The target is a ubiquitin-like domain-containing protein from the ciliate Stentor coeruleus, possibly just one domain of it. The site of interest spans a helix, neighbouring strands and nearby loops.

Target sequence: MEIRIQPSEYFMSDPFTISVPYTETLENTFYTITLTLNNYQVKEMNLFYKGRKLGPMNAKLNTFGLSDGETVELRKASSSCCVLI

The binder is a 115-residue nanobody, numbered sequentially rather than by an antibody scheme.

Starting sequence: QVQLQESGGGLVQPGGSLRLSCAASGSDSIFDGMGWYRQPPGKQREWVATITSIFIAAYADSVKGRFAISRDNAKNTVYLQMNDLKPEDTAVYYCNAVLGGRQSWGQGTQVTVSS

Predicted starting complex, target first:
């Protein structure tokens, strides 16, 4: 399964494609992203699919309804929780 | 002391193919990631492809579908099969390996795509 990663501007990266088994974990997907980007840690990253944050980390990618060729957004994780007022 | 040695670069016509190899020496450890970067003439170095120790591959959009990365952990070697080469692929290609957050770099191999 090929998944296109669309990074936000924070990551200073063009979109890229990850080739993973659809049973692969979200955790290993983040690990692969860190080896691609090199300057960022998993704790700085969130993945979103159709506007929804993916999790938990031990979940398999196929549980999110992802299919081949779909785009997932890589967004900056806030160190401070979303304090929505 | 980790040393990376690239090979397989050269001059090729547009639409042609090349296979790059990069062997790591000075470590018996399996690297967390191995990959390729390139520096086109007059431009900054850019990421091309990465493959993890569990064989998950990632590609830049510009090379997806044309390039294939693979690795042989027993030989500590990463490969890049480059197909359907374009003049825009002309660059010095650098091997990269990551272990425990530390990066090692090769000296580069020239790939030139020209008619």
């Amino acid at each position: 399964m090929e998944i296109r990663i669309q990074p936000s501007e924070y990551f200073m990266s063009d979109p890229f494609t990850i080739s993973v088994p659809y049973t692969e974990t979200l955790e290993n997907t983040f690990y692969t992203i860190t080896l691609t980007l090199n300057n960022y840690q998993v704790k700085e990253m969130n993945l979103f699919y159709k506007g929804r944050k993916l999790g938990p980390m031990n979940a398999k990618l196929n549980t999110f309804g992802l299919s081949d060729g779909e785009t997932v957004e890589l967004r900056k994780a806030s160190s401070s929780c979303c304090v929505l007022i | 002391q980790v040393q990376l040695q690239e090979s397989g670069g050269g001059l090729v016509q547009p639409g042609g193919s090349l296979r790059l190899s990069c062997a790591a020496s000075g470590s018996d450890s399996i690297f967390d990631g191995m990959g390729w970067y390139r520096q086109p003439p007059g431009k900054q170095r850019e990421w091309v492809a990465t493959i993890t120790s569990i064989f998950i591959a990632a590609y830049a959009d510009s090379v997806k579908g044309r390039f294939a990365i693979s690795r042989d952990n027993a030989k500590n070697t990463v490969y890049l099969q480059m197909n359907d080469l374009k003049p825009e692929d002309t660059a010095v290609y650098y091997c990269n390996a990551v272990l425990g957050g530390r990066q090692s770099w090769g000296q580069g191999t020239q790939v030139t795509v020209s008619s």

All structures and binding outcomes here are computed, not measured. Each design alters the running best, initially the starting nanobody, and every change is in the binder.

## Design 1: I56N

Would you expect I56N to loosen this binder's hold on the target? No, the predicted hold becomes far tighter. The starting nanobody has no reliable placement, whereas N56, in the CDR2 loop, rests against target V20 and T32 and hydrogen-bonds to target E24 and T32. Asparagine is close to isoleucine in size, but its amide can donate and accept hydrogen bonds, which probably suits this partly polar spot. I56N is carried forward.

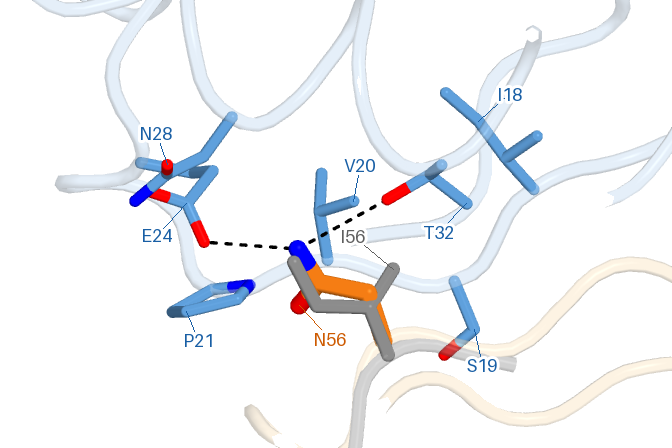
I56N near target V20, E24 and T32, with the old side chain gray, the new one orange and target residues blue. These views use one predicted model apiece and draw its polar contacts as dashes; only those that persist from model to model count as bonds in the text.

## Design 2: D32E

If we make D32E in CDR1, do we lose affinity? Yes, predicted affinity falls. Both acidic residues touch target L35 and form a backbone hydrogen bond to target Y31. Glutamate's extra carbon brings no new partner, and the contacts do not explain the loss. D32 stays.

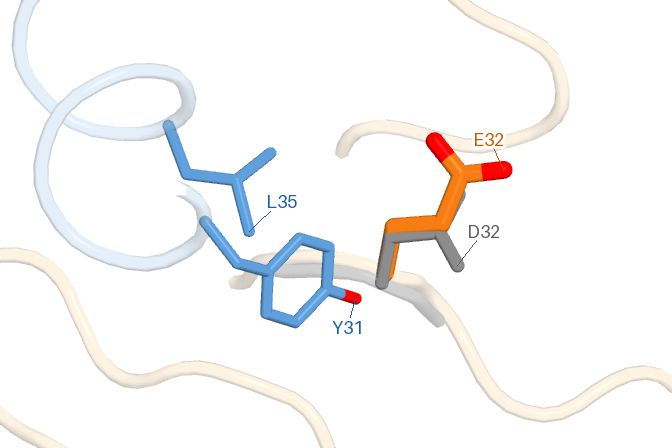
D32E beside target Y31 and L35.

## Design 3: A57S

Suppose A57S is introduced into CDR2. What happens to binding? Little change is predicted. Either residue forms a backbone-to-backbone hydrogen bond with S19 on a target strand, a pairing that needs no side-chain hydroxyl. Binder A58 gains contact with target I18 without evident benefit, and the running best stands.

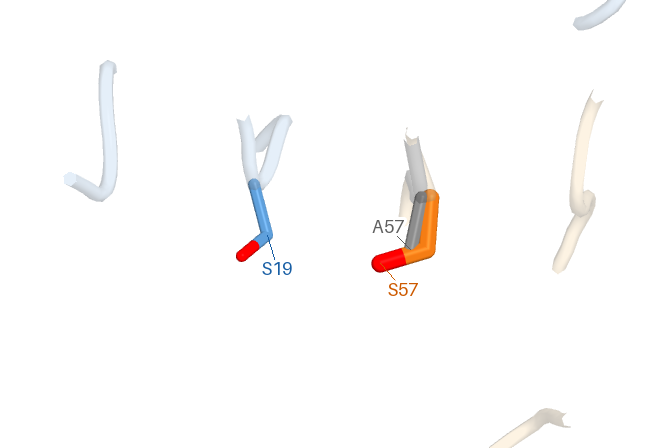
A57S beside target S19.

## Design 4: D32E and A57S

Would you say D32E with A57S pushes affinity up or down? Down, by prediction. Binder position 32 still meets target Y31 and L35, position 57 still pairs with target S19, and binder A58 again reaches target I18. The result fits the single changes, one harmful and one neutral, and the pair is set aside.

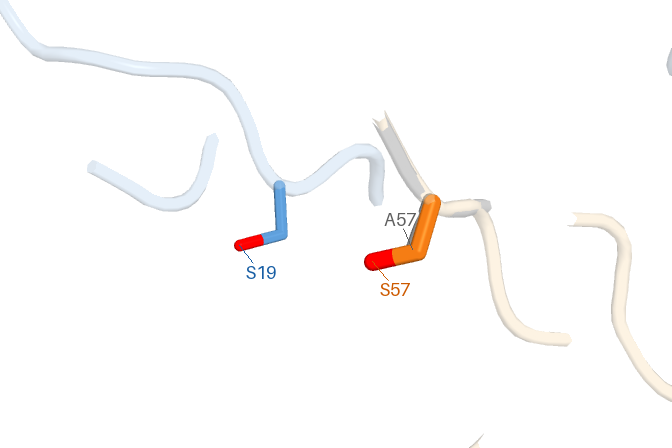
A57S, one of the paired changes, beside target S19.

## Design 5: N56Y

Is the N56Y variant worse at binding than the running best? Yes, it is predicted to be far worse. N56 hydrogen-bonds to target E24 and T32, but with tyrosine the binder cannot be placed confidently. The large ring probably does not fit where the short amide sits between strand and helix. N56 stays.

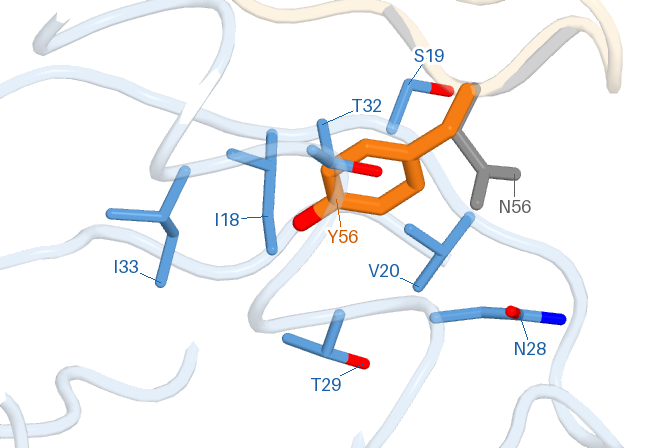
N56Y laid onto the earlier pose, near target V20, N28 and T32.

## Design 6: A57G and A58V

Would you expect A57G with A58V to loosen the hold? Yes, the modelled hold loosens greatly. In the running best, A57 pairs with target S19 and A58 lies against target T36, while the variant finds no dependable position. Glycine may make this stretch of CDR2 too flexible, or branched valine may crowd the helix. Neither change is kept.

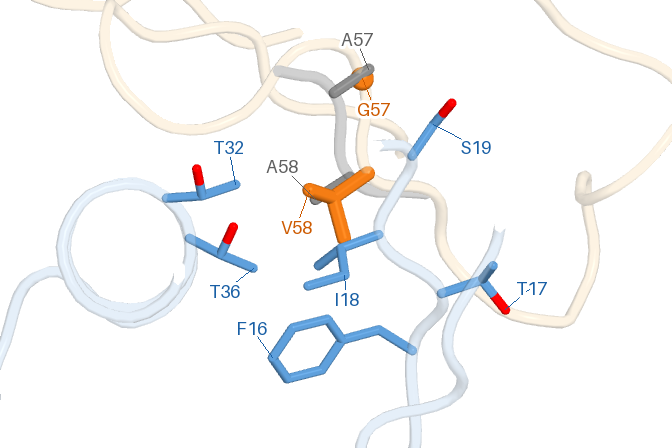
A57G and A58V overlaid on the earlier pose, near target S19 and T36.

## Design 7: D32E, F55L, A57S and Y59M

If we make D32E, F55L, A57S and Y59M, do we lose affinity? No, we gain predicted affinity, and all four are carried forward. E32 keeps touching target L35 but loses the bond to target Y31. In CDR2, S57 and M59 preserve the backbone pairing with target S19 and T17, and neither residue at position 55 steadily meets the target. Binder D61 gains a hydrogen bond to target T17, while binder T52 leaves target Y31.

Since D32E with A57S fares worse on its own, the gain presumably depends on F55L, Y59M or both.

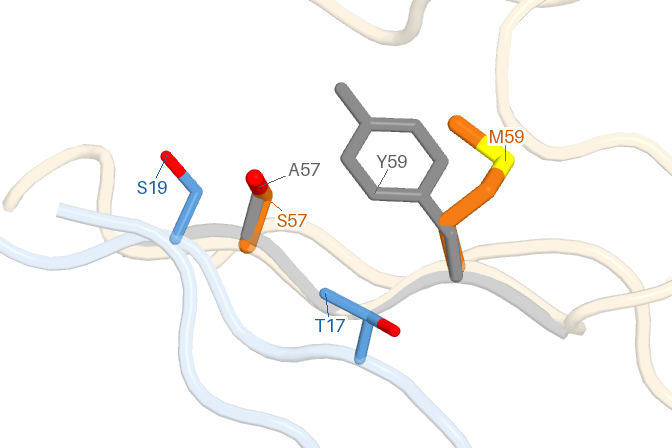
A57S and Y59M beside target S19 and T17.

## Design 8: E32Y

Suppose E32Y is introduced. What becomes of binding? It is expected to weaken sharply. E32 leans on target L35, whereas Y32 leans on target Y31, and binder A58 loses its contact with target T36. Two aromatic rings can pack well, but here the bulk may shift the binder along the helix. E32 stays.

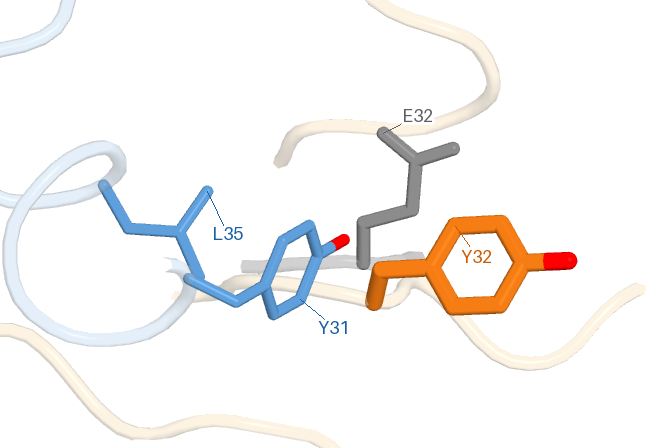
E32Y beside target Y31 and L35.

## Design 9: N56K

In your opinion, does N56K push affinity up or down? Far down, in the prediction, with no trustworthy bound arrangement. Lysine might seem a natural partner for acidic target E24. However, it is long and cannot accept hydrogen bonds, so it probably fails to reproduce asparagine's compact link between target E24 and T32. N56 is retained.

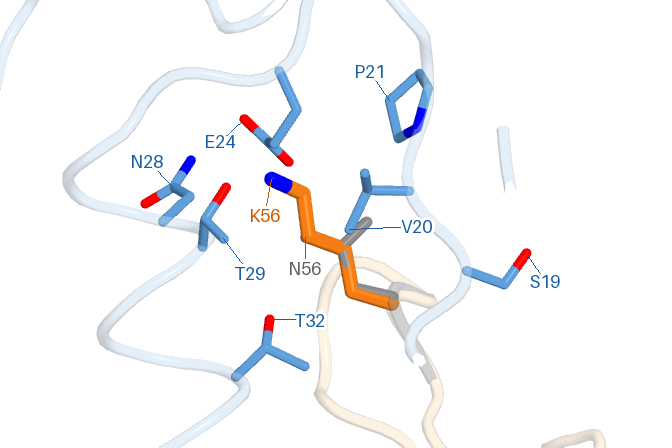
N56K laid onto the earlier pose, near target V20, E24 and T32.

## Design 10: E32R and I54A

Is the variant with E32R and I54A worse at binding than the running best? Yes, its computed binding is much worse. Where E32 rests on target L35, R32 only grazes target Y31 and L35. Shortening I54 in CDR2 removes its contact with target N28, and binder A58 parts from target T36. Lost packing or the reversed charge could be responsible, and both changes are dropped.

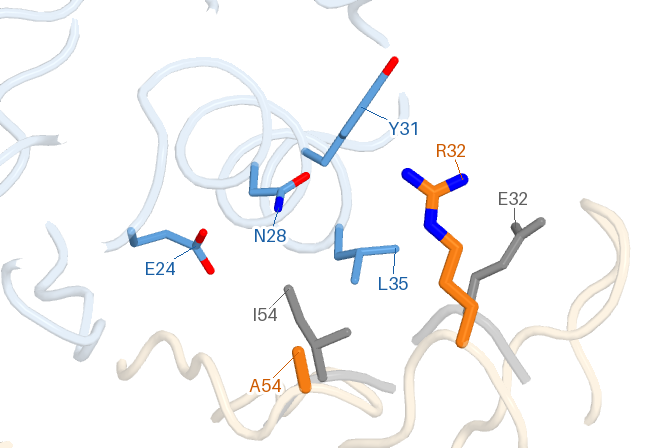
E32R and I54A near target N28, Y31 and L35.

## Design 11: N56G and A58L

Would you expect N56G with A58L to loosen the hold? Yes, the predicted hold is far looser, and no clear docking remains. Glycine removes the amide that bonds to target E24 and T32, while leucine adds bulk where alanine already meets target T36. Either could disrupt the fit, and neither is kept.

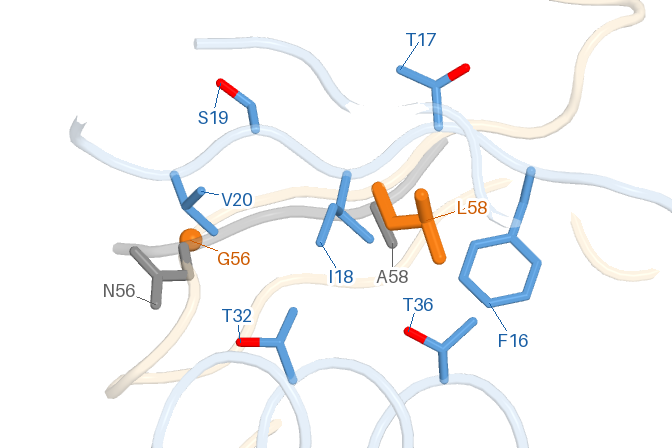
N56G and A58L overlaid on the earlier pose, near target V20, T32 and T36.

## Design 12: T52K and M59G

If we make T52K and M59G in CDR2, do we lose affinity? Yes, predicted affinity falls steeply. T52 nestles against target T32 and L35, and M59 pairs with target T17, but the variant's placement is uncertain. Lysine may bring too much length and charge to the helix face, and glycine may slacken the paired backbone. The running best stands.

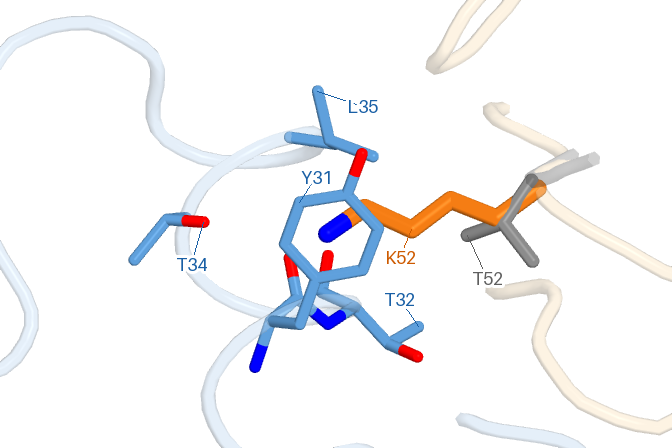
T52K laid onto the earlier pose, near target Y31, T32 and L35.

## Design 13: N56G

Suppose N56G is introduced alone. What happens to binding? It is predicted to weaken greatly. The hydrogen bonds to target E24 and T32 vanish, and G56 merely brushes target S19, V20 and T32. A new contact between binder I54 and target Y31 does not compensate. Avoiding bulk is apparently not enough here, so N56 stays.

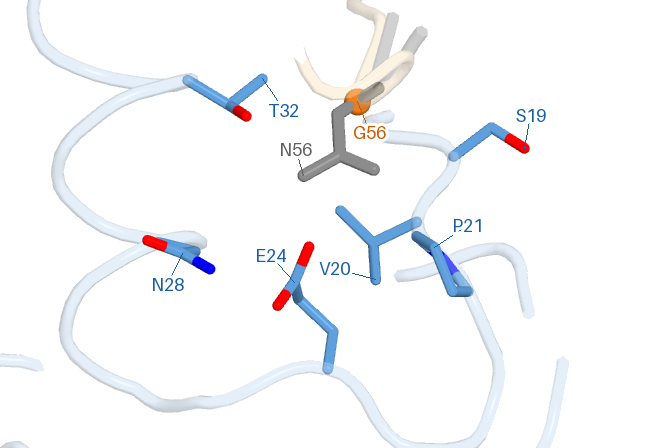
N56G near target S19, V20, E24 and T32.

## Design 14: S53E and S57T

Do you think S53E with S57T pushes affinity up or down? Up, by prediction, and both CDR2 changes are carried forward. S53 has no lasting target contact, whereas the longer E53 lies against target Y31 and hydrogen-bonds to it. T57 keeps the backbone bond to target S19, and threonine's branching generally favors a strand shape. The new contact is a plausible cause, but neither change is tested alone.

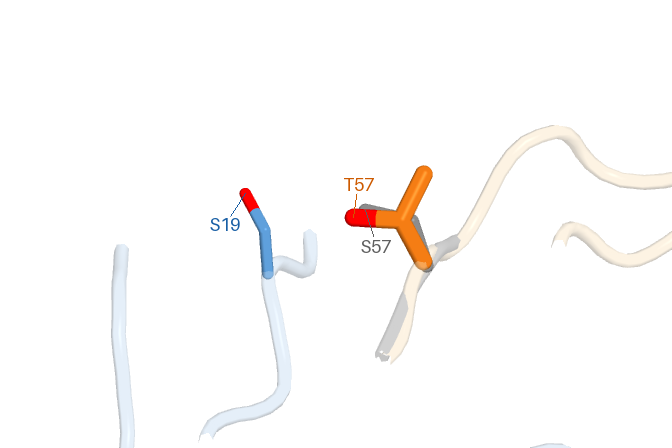
S57T beside target S19.

## Design 15: N56D

Is the N56D variant worse at binding than the running best? Yes, it is modelled as far worse, with no convincing placement. Aspartate has nearly asparagine's shape, but trades the amide's hydrogen-bond donor for a negative charge. Target E24, formerly a bonding partner, probably now repels it. N56 stays.

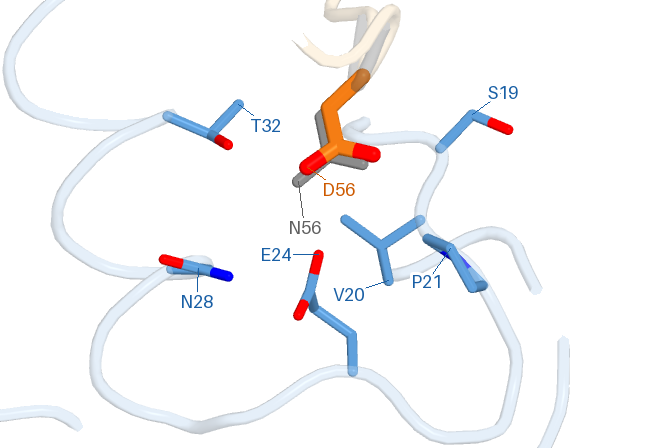
N56D overlaid on the earlier pose, near target V20, E24 and T32.

## Design 16: E32D, E53S, N56I and T57A

Would you expect E32D, E53S, N56I and T57A, all returns to starting residues, to loosen the hold? Yes, the computed hold loosens greatly. D32 keeps target L35 and adds packing and a hydrogen bond with target Y31, which S53 no longer reaches. A57 still pairs with target S19. I56 touches target V20, E24 and T32 but lacks asparagine's hydrogen bonds, a likely contributor given design 1. None of these changes is kept.

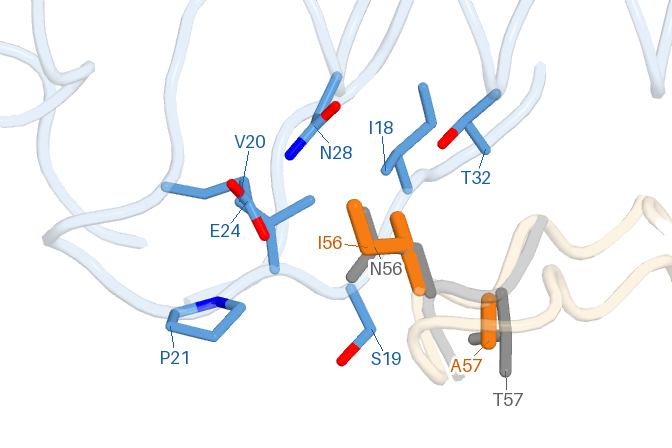
N56I and T57A near target S19, V20, E24 and T32.

## Design 17: E32K, E53F, N56R and A58V

If we make E32K, E53F, N56R and A58V, do we lose affinity? Yes, predicted affinity drops sharply, and the binder has no settled position. The replaced residues meet target L35, Y31, the patch around E24, and T36, respectively. Charge reversal, lost hydrogen bonds and crowding could all contribute, and their effects cannot be separated. The running best is unchanged.

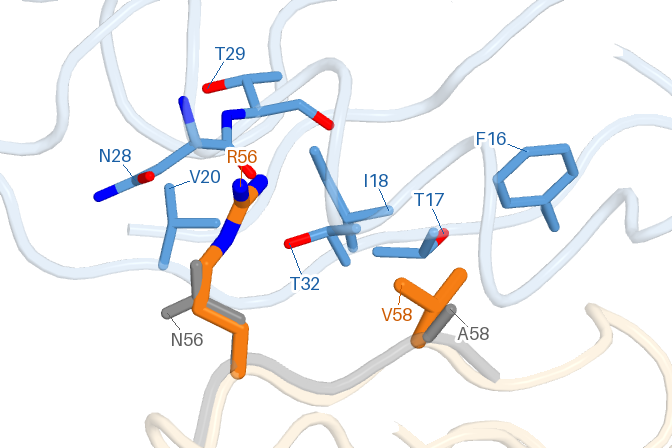
N56R and A58V laid onto the earlier pose, near target V20, T32 and T36.

## Design 18: G33A, T52L, T57S and M59I

Suppose G33A, T52L, T57S and M59I are introduced. How does binding respond? It is expected to weaken. In CDR1, A33 presses on target L35, which glycine only skims. L52 adds target Y31 to its contacts with target T32 and L35, and S57 and I59 keep the backbone pairing.

Binder I54 also gains target Y31, but binder T50 and V98 lose target L35, and binder Q103 loses its hydrogen bond to target N38. Added bulk may prop the binder away from that end of the helix. These changes are set aside.

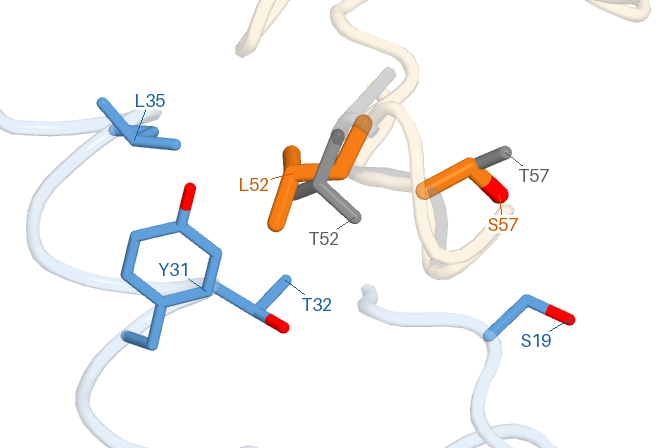
T52L and T57S near target S19, Y31, T32 and L35.

## What this target wants

The best overall is design 14, predicted to bind far better than the start and confidently placed on the target. It carries D32E, S53E, F55L, I56N, A57T and Y59M.

Final sequence: QVQLQESGGGLVQPGGSLRLSCAASGSDSIFEGMGWYRQPPGKQREWVATITEILNTAMADSVKGRFAISRDNAKNTVYLQMNDLKPEDTAVYYCNAVLGGRQSWGQGTQVTVSS

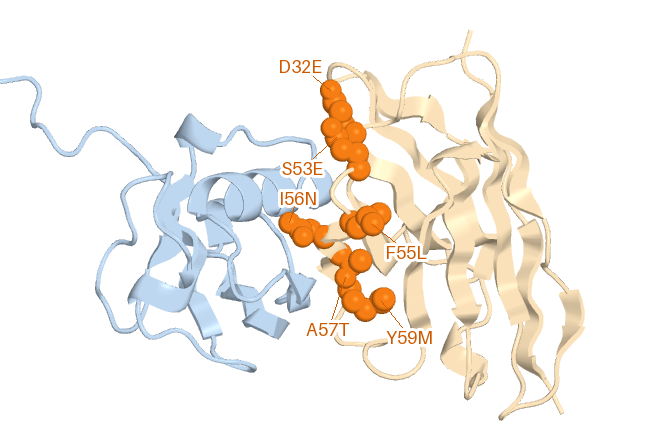
The final complex, with the target pale blue, the binder pale orange and side chains that differ from the start as orange spheres.

The predictions favor an interface centred on CDR2, above all asparagine at binder position 56, bonding to target E24 and T32. Next to it, binder positions 57 and 59 pair with target S19 and T17 through their backbones and accept several side chains, with threonine and methionine in the best design. Small A58 between them fits against target T36.

Along the helix, the favored design surrounds hydrophobic target L35 with binder E32, T50, T52 and V98, sets E53 against target Y31, and rests I54 on target N28. Unchanged binder residues complete the interface: W47 meets target F16 and T36, Y37 and Q103 hydrogen-bond to target N38, and D61 and K64 form salt bridges with target R4 and E2, respectively.

The predictions argue against every replacement tried for binder N56, and against tyrosine at binder position 32. Less certainly, because the changes come in groups, they disfavor positive charge at binder positions 32 and 52, trimming 54, enlarging 58, and glycine at 57 or 59.